# Designing a nanobody against a phage protein

The target is a phage protein from bacteria: MNLDKAKKRIAKQVKKGFHGYPKITLAYYGVTKDCATQVVVQFTMGEGDSSQEERFSCETEIRENELIQTTLLKIIERADANSVIEIEGVGLL

The starting nanobody, numbered straight along its chain: EVQLVESGGGVVQPGGSLRLSCVASRIAVSTSVMAWYRQTPGNQRDWLATILSADIISYADSVKGRFTVSRDNAKNTVYLQMNSLRPEDTALYYCRDILNFYWGQGTLVTVSS

Predicted starting complex, target first:
């Protein structure tokens, strides 16, 4: 699977919005708001539950990293979550 | 079902080194995304490192420069090399198969004089 296909499939899931748990949350972070170098994936089974967290880093824009984006999609598809939420923008590290 | 078996934990003095192993069954580690976590009593598991490929390895700031992850595909094993160990590294260390959602049972590392 290539980068463009992975990004489109992730965006399609995010576009559906929140419609219940289990929920996956994607959050991007970087030293600047212009470049994300870390992504945090949180899986939450139910409202109020603590989350299982996975983290990925690279030295360049992670939203353009094919291996990481295809990995995120695999996590989303295999977790069978009801909702996939992407936090808007790039948070500061 | 995937099974992950950690080993190599033990008691070591501060400044010492240990190498942890995680042997997988039923899947090839090369086809998944593997990670190391650790946990102290009463706390959540802390992420330490993730290996996606030989070229994409991520580390938590607290262990960067001291810990190294590697993978031996022929032995179906992921390693955590821990150097310059400190008392605060004392924990139960877990191997994680991210793509298949499995945890190992953990191996205990104790760093004390």
């Amino acid at each position: 699977m290539n980068l463009d296909k992975a990004k489109k499939r992730i965006a399609k899931q995010v576009k559906k919005g929140f419609h219940g748990y289990p929920k996956i949350t994607l959050a991007y972070y970087g030293v600047t708001k212009d470049c994300a170098t870390q992504v945090v994936v949180q899986f939450t089974m139910g409202e109020g539950d603590s989350s299982q967290e996975e983290r990925f880093s690279c030295e360049t824009e992670i939203r353009e990293n094919e291996l990481i984006q295809t990995t995120l999609l695999k996590i989303i598809e295999r977790a069978d979550a009801n909702s996939v939420i992407e936090i808007e923008g790039v948070g500061l590290l | 079902e995937v099974q992950l078996v950690e080993s190599g934990g033990g008691v070591v003095q501060p400044g010492g080194s240990l190498r942890l192993s995680c042997v997988a069954s039923r899947i090839a580690v090369s086809t998944s995304v593997m990670a190391w976590y650790r946990q102290t009593p009463g706390n959540q598991r802390d992420w330490l490192a993730t290996i996606l490929s030989a070229d994409i390895i991520s580390y938590a700031d607290s262990v960067k420069g001291r810990f190294t992850v590697s993978r031996d595909n022929a032995k179906n094993t992921v390693y955590l090399q821990m150097n310059s160990l400190r008392p605060e590294d004392t924990a139960l260390y877990y191997c994680r198969d991210i793509l298949n959602f499995y945890w190992g049972q953990g191996t205990l590392v104790t760093v004390s004089s």

The structures and binding effects here may be plausible, but all are computed and none is measured.

## CDR3 and CDR2 against the helix and strand

Do T50Y, L99F and F101W cost us any predicted binding? Yes, a great deal. The binder's T50 hydrogen-bonds to the backbone of the target's R55 and touches F56, while its L99 and F101 lie along the target's helix at K74, R78 and A79. The variant has no reliable docked structure. All three replacements are bulkier, so crowding is a possible cause.

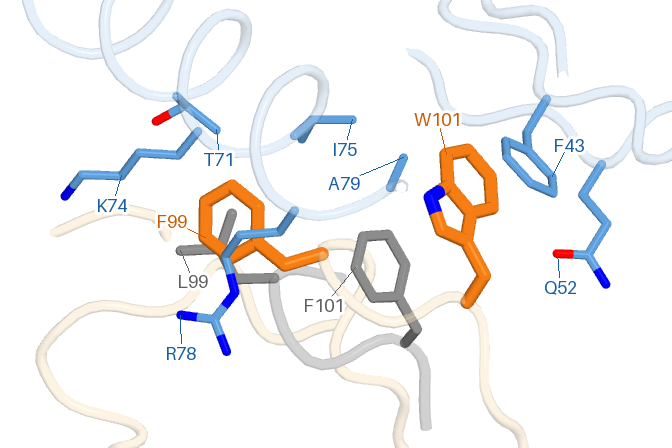
L99F and F101W near the target's K74, R78 and A79, with old side chains gray, new ones orange and target residues blue. Dashes in these pictures mark polar contacts in a single prediction; some don't hold up in repeat predictions, and the text doesn't count them.

How does a variant with S53W and R96T fare against the working design, still our starting sequence? It is predicted to fare far worse, and cannot be placed with confidence. The binder's S53 only grazes the target's L67, but its R96 forms a salt bridge with the target's E54, which neutral threonine cannot reproduce. Either the missing charge or tryptophan's bulk could be responsible.

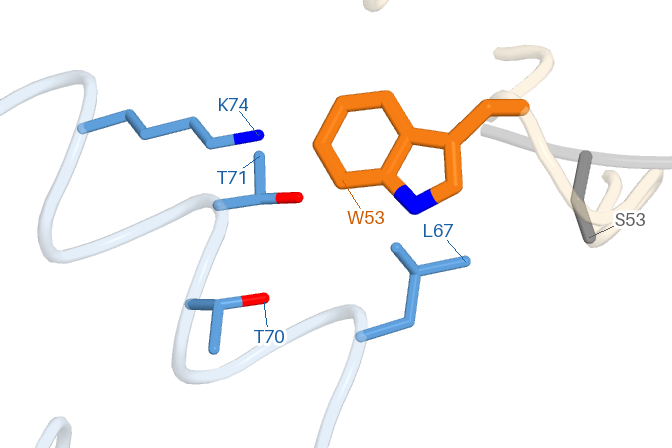
S53W, laid onto the earlier pose, near the target's L67, T70 and T71.

Tighter or looser after T50A and A54P? Tighter, in the prediction, and this becomes the working design. Alanine gives up the hydrogen bond to the target's R55 but stays against F56, which the binder's V33 now touches too. The binder's position 54 has no lasting contact before or after, though proline may stiffen CDR2. We cannot separate their contributions.

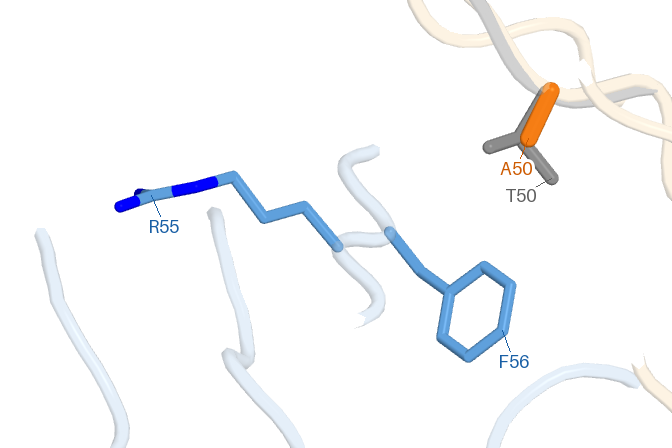
T50A beside the target's R55 and F56.

## Around the target's F56 and L67

Do A50G, I56S and L99M cost anything in modelled binding? Yes, heavily, and the docking becomes uncertain. The binder's A50, I56 and L99 rest on the target's F56, L67 and K74, respectively. Glycine and serine offer less nonpolar surface, which may leave the hydrophobic patch poorly covered.

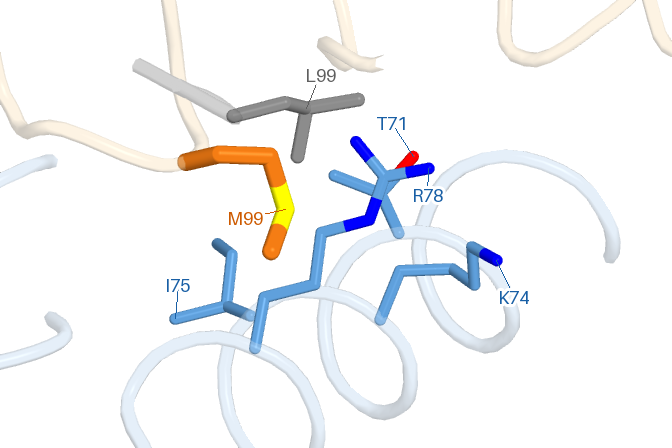
L99M near the target's K74, I75 and R78.

How do I56L, S58K and F101K compare with the working design? Their predicted binding is far weaker, with no trustworthy pose. The binder's I56 touches the target's L67, and its S58 hydrogen-bonds to the backbone of the target's S57. F101K trades a ring lying on the target's R78 and A79 for a positive charge, which the arginine might repel.

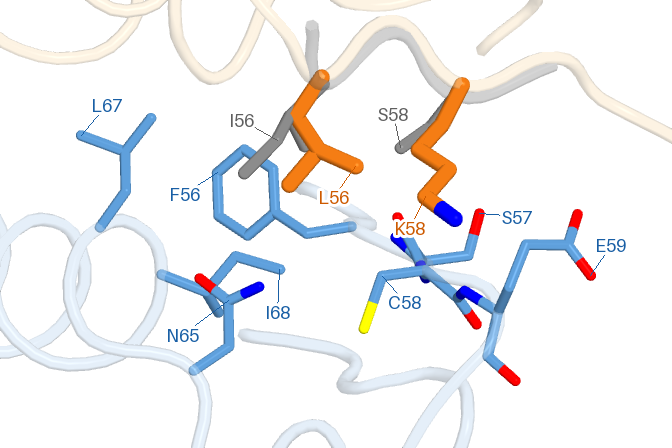
S58K and I56L, laid onto the earlier pose, near the target's F56, S57 and L67.

Is binding expected to tighten or loosen with A28S and V33I? To loosen sharply, with no clear docking. The binder's A28 makes no regular contact, and its V33 sits against the target's F56. An extra methyl group may not fit there, but the contacts do not explain so large a loss.

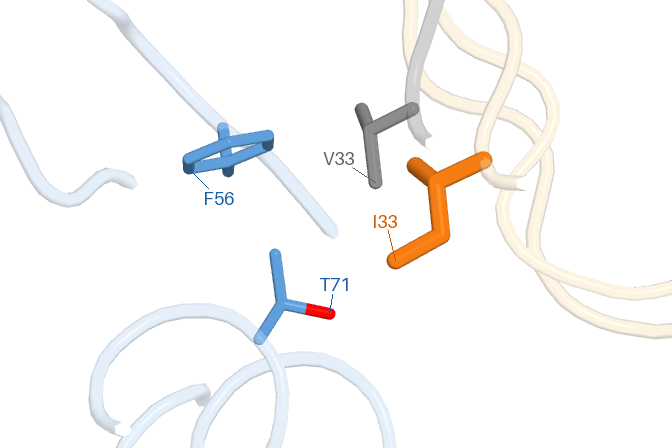
V33I beside the target's F56 and T71.

Is there a predicted price for I56L and I98Y? Yes, a steep one, and the binder shifts. Its I98 lies against the target's E54, F56 and I75, whereas tyrosine meets F56 and T71. The new leucine touches the target's E66 and L67. The binder's V33 slides from F56 to L67, and its Y37 loses hydrogen bonds to the target's E53 and E54. Perhaps the larger ring pushes the interface out of register.

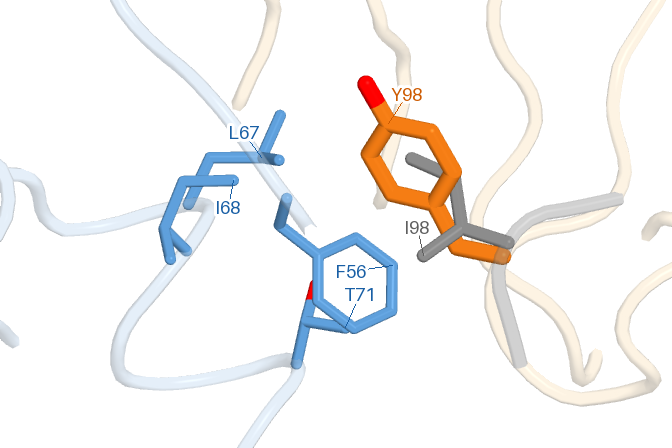
I98Y, with the old binder laid onto the new pose, near the target's F56, L67 and T71.

What about I56V, S58Y and R96G? This variant fares far worse in the model and finds no dependable position. Valine shortens the side chain facing the target's L67, tyrosine replaces the small serine bonded to the target's S57 backbone, and glycine removes the salt bridge partner of the target's E54. Any of these could matter.

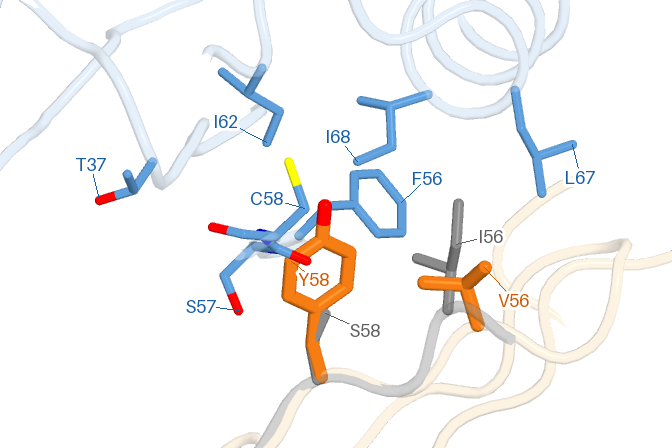
S58Y and I56V, laid onto the earlier pose, near the target's F56, S57 and L67.

Tighter or looser with A50G and L52V? Much looser, by prediction, with the complex left uncertain. The binder's L52 spans the target's F56, L67, I68 and T71, and its A50 also touches F56. Trimming both plausibly leaves a gap where strand meets helix.

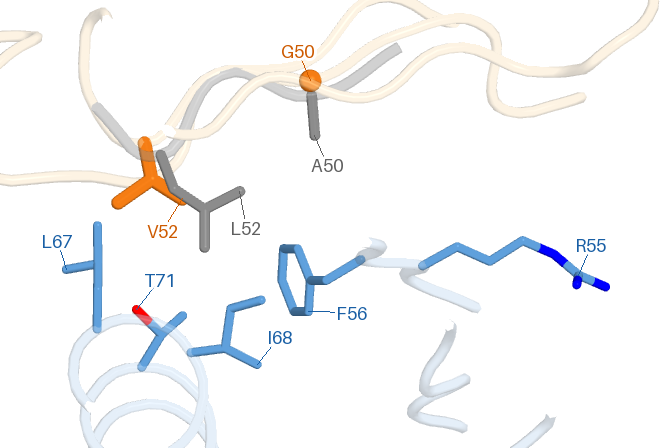
L52V and A50G, laid onto the earlier pose, near the target's F56, L67, I68 and T71.

Do I56H and L99W cost us computed binding? Yes, a lot, and no convincing pose emerges. The binder's I56 and L99 offer aliphatic surfaces to the target's L67 and K74. Histidine is more polar and tryptophan much larger, so either may be a poor match.

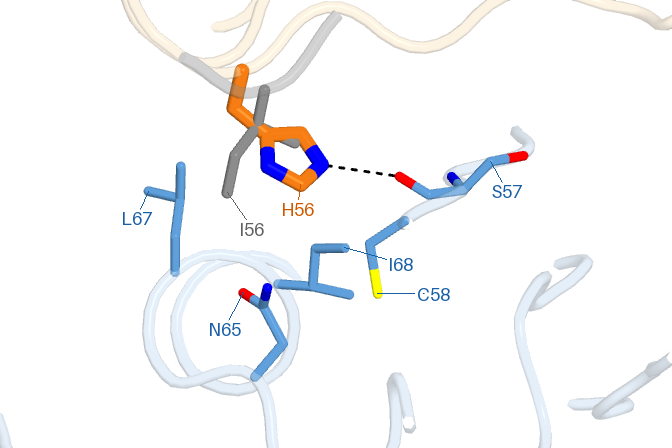
I56H near the target's N65, L67 and I68.

## The target's E54 and the helix face

How does the variant with T31S, A50T and I98S fare? Far better in the prediction, and it becomes the working design, retaining A54P. The restored T50 and the new S98 both hydrogen-bond to the target's E54, replacing its links to the binder's Y37 and R96. Threonine keeps the contact with the target's F56, while serine gives up isoleucine's contacts with F56 and I75. The binder's Q44 gains a hydrogen bond to the target's S51 backbone, and its N100 gains one to R78. Position 31 makes no lasting contact either way.

Small hydroxyl groups seem to suit the glutamate. Since T50A was part of an earlier gain, threonine's value may depend on its neighbors, and no single change can take the credit.

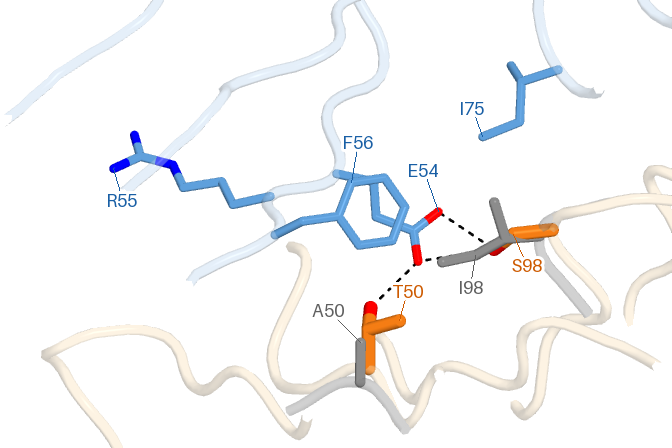
A50T and I98S near the target's E54, F56 and I75.

Tighter or looser after I56F, S98Y and F101V? Far looser, the model suggests, with no secure placement. Aromatic rings replace the binder's I56, on the target's L67 and I68, and its S98, bonded to E54. Meanwhile, valine probably cannot span the target's F43, I75, R78 and A79 as F101 now does.

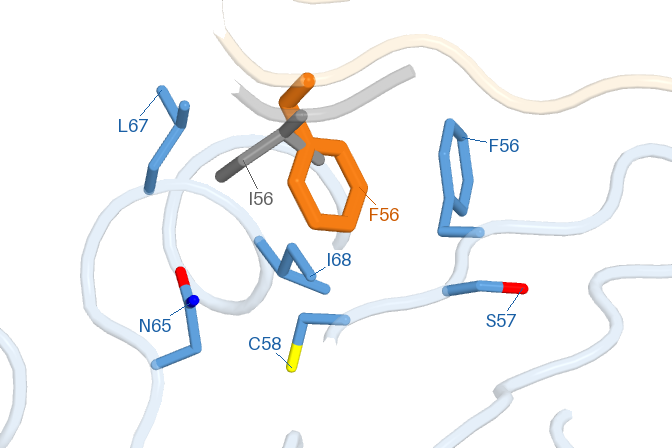
I56F near the target's F56, L67 and I68.

Do I56L, S58P and N100D cost any predicted affinity? Yes, a large amount. Aspartate turns the hydrogen bond with the target's R78 into a salt bridge, and the binder's Y37 and R96 regain E54. But leucine keeps the target's L67 without I68, and proline loses both F56 and the hydrogen bond to S57. The binder's V33 also leaves the target's F56, and its Q44 releases the target's S50 and S51. Here, added salt bridges apparently cannot make up for a poorer fit.

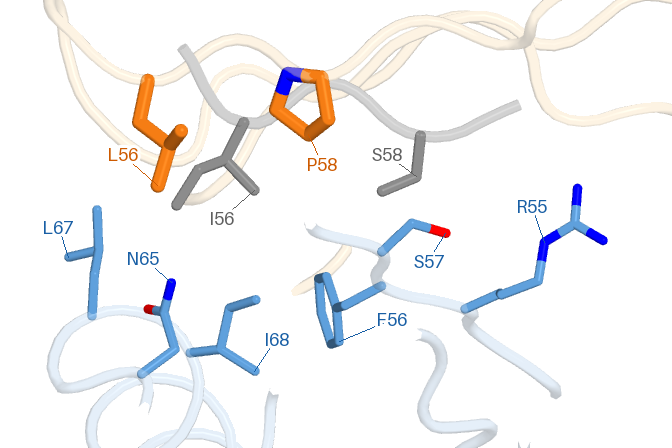
I56L and S58P near the target's F56, S57, L67 and I68.

How do V33R, S98N and L99M measure up? They are predicted to bind worse. Where valine touches only the target's F56, arginine also reaches T71 and I75 and forms a salt bridge with E54. Asparagine keeps serine's bond to E54. Methionine rests on the target's R78 but loses leucine's K74 contact and backbone hydrogen bond to R78. The binder's T50 also loses the target's F56, and its F101 loses F43, so the long arginine may be disturbing nearby packing.

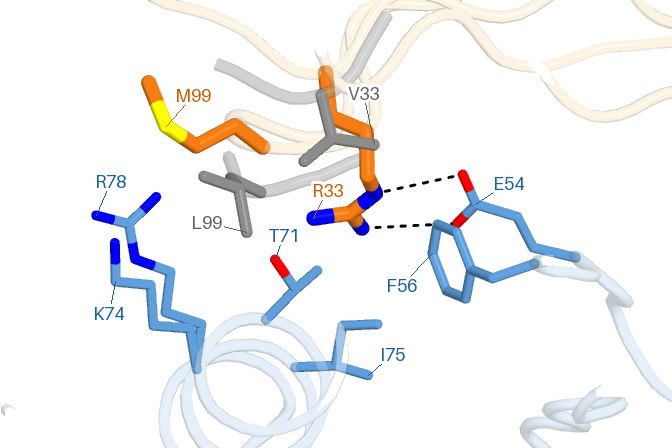
V33R and L99M near the target's E54, F56, K74 and R78.

Would V33T, L99K and N100L tighten or loosen modelled binding? Loosen it greatly, leaving the arrangement in doubt. Threonine adds polarity beside the target's F56, lysine brings positive charge toward its K74 and R78, and leucine cannot make asparagine's side-chain hydrogen bonds near R78. Each is a plausible mismatch.

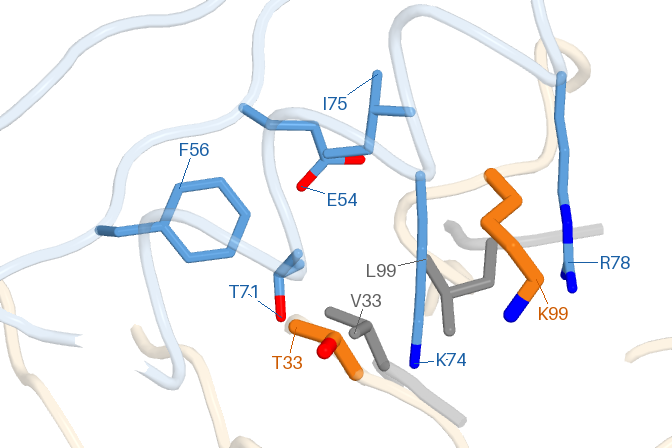
V33T and L99K near the target's F56, K74 and R78.

## Where the strand meets the helix

Is any predicted binding lost with L52Y, S98L and L99R? Yes, much of it, and the docking is unreliable. Tyrosine may crowd the spot the binder's L52 fills against the target's L67, I68 and T71. Leucine lacks serine's hydroxyl for the target's E54, and arginine may be repelled by its K74 and R78.

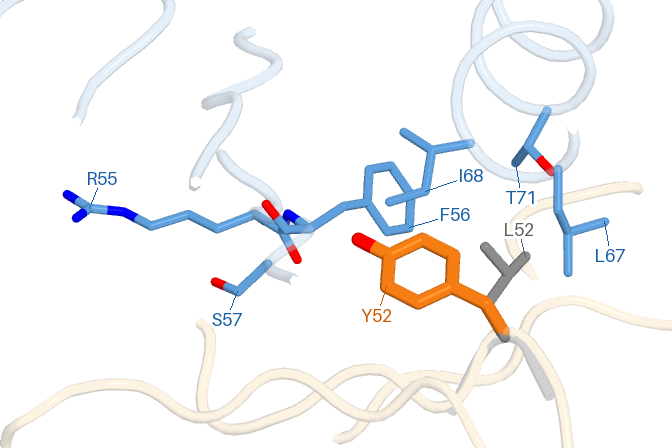
L52Y, laid onto the earlier pose, near the target's L67, I68 and T71.

How does the V33T, T50V and L52M variant compare? It is computed to be far worse, without a credible pose. The first two changes keep the shape but swap polarity, adding a hydroxyl by the target's F56 and removing one bonded to its E54. Methionine alters the fit against the target's L67, I68 and T71. Similar size alone seems insufficient.

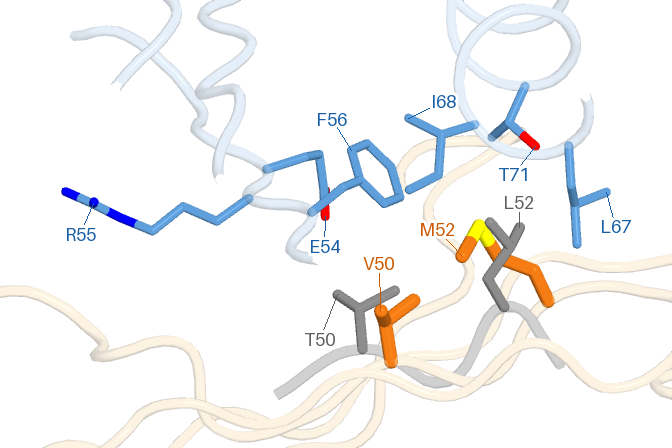
L52M and T50V near the target's E54, F56, L67 and I68.

Tighter or looser after A35H, S98I and F101L? Much looser in the prediction, with no well-defined complex. The binder's A35 just brushes the target's E54, so histidine may lack room. Isoleucine removes the S98 hydrogen bond to that glutamate, and leucine replaces the ring lying across the target's F43, I75, R78 and A79.

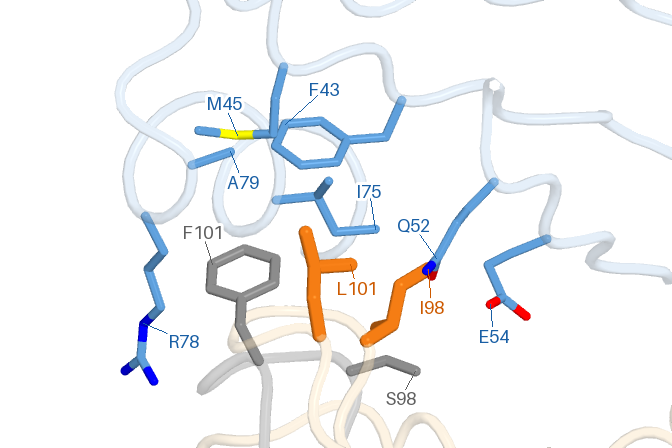
F101L and S98I near the target's F43, E54, I75 and R78.

## What this target wants

The best design differs from the start by T31S, A54P and I98S. It has a confidently modelled interface and is predicted to bind far better.

Its sequence: EVQLVESGGGVVQPGGSLRLSCVASRIAVSSSVMAWYRQTPGNQRDWLATILSPDIISYADSVKGRFTVSRDNAKNTVYLQMNSLRPEDTALYYCRDSLNFYWGQGTLVTVSS

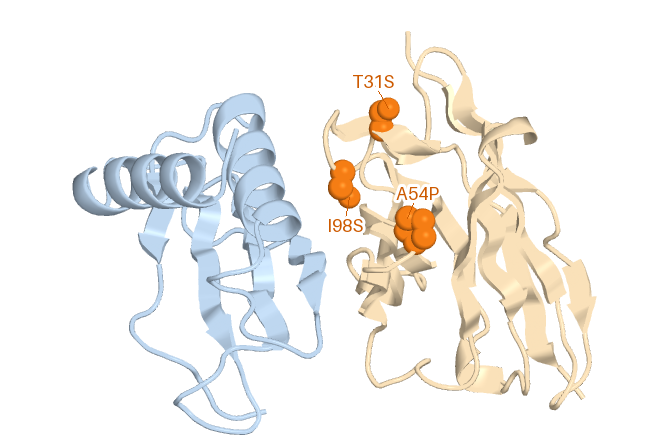
The whole final complex, target pale blue and binder pale orange, with side chains that differ from the start as orange spheres.

The predictions favor small hydroxyl side chains, the binder's T50 and S98, at the target's E54. They favor aliphatic V33, L52 and I56 over the target's patch of F56, L67, I68 and T71. Along the target's helix, they favor L99 by K74, polar N100 by R78, and the F101 ring across I75, R78, A79 and neighboring F43. The binder's Y37, Q44 and S58 hydrogen-bond to the target's backbone at E53, S51 and S57, with W47 and W103 packing alongside.

Because changes always come in groups, the warnings are inferences. The predictions disfavor extra bulk at binder positions 50, 52 and 98, trimming or reshaping the hydrophobic contacts, positive charges facing the target's K74 and R78, and salt bridges gained at the expense of close packing.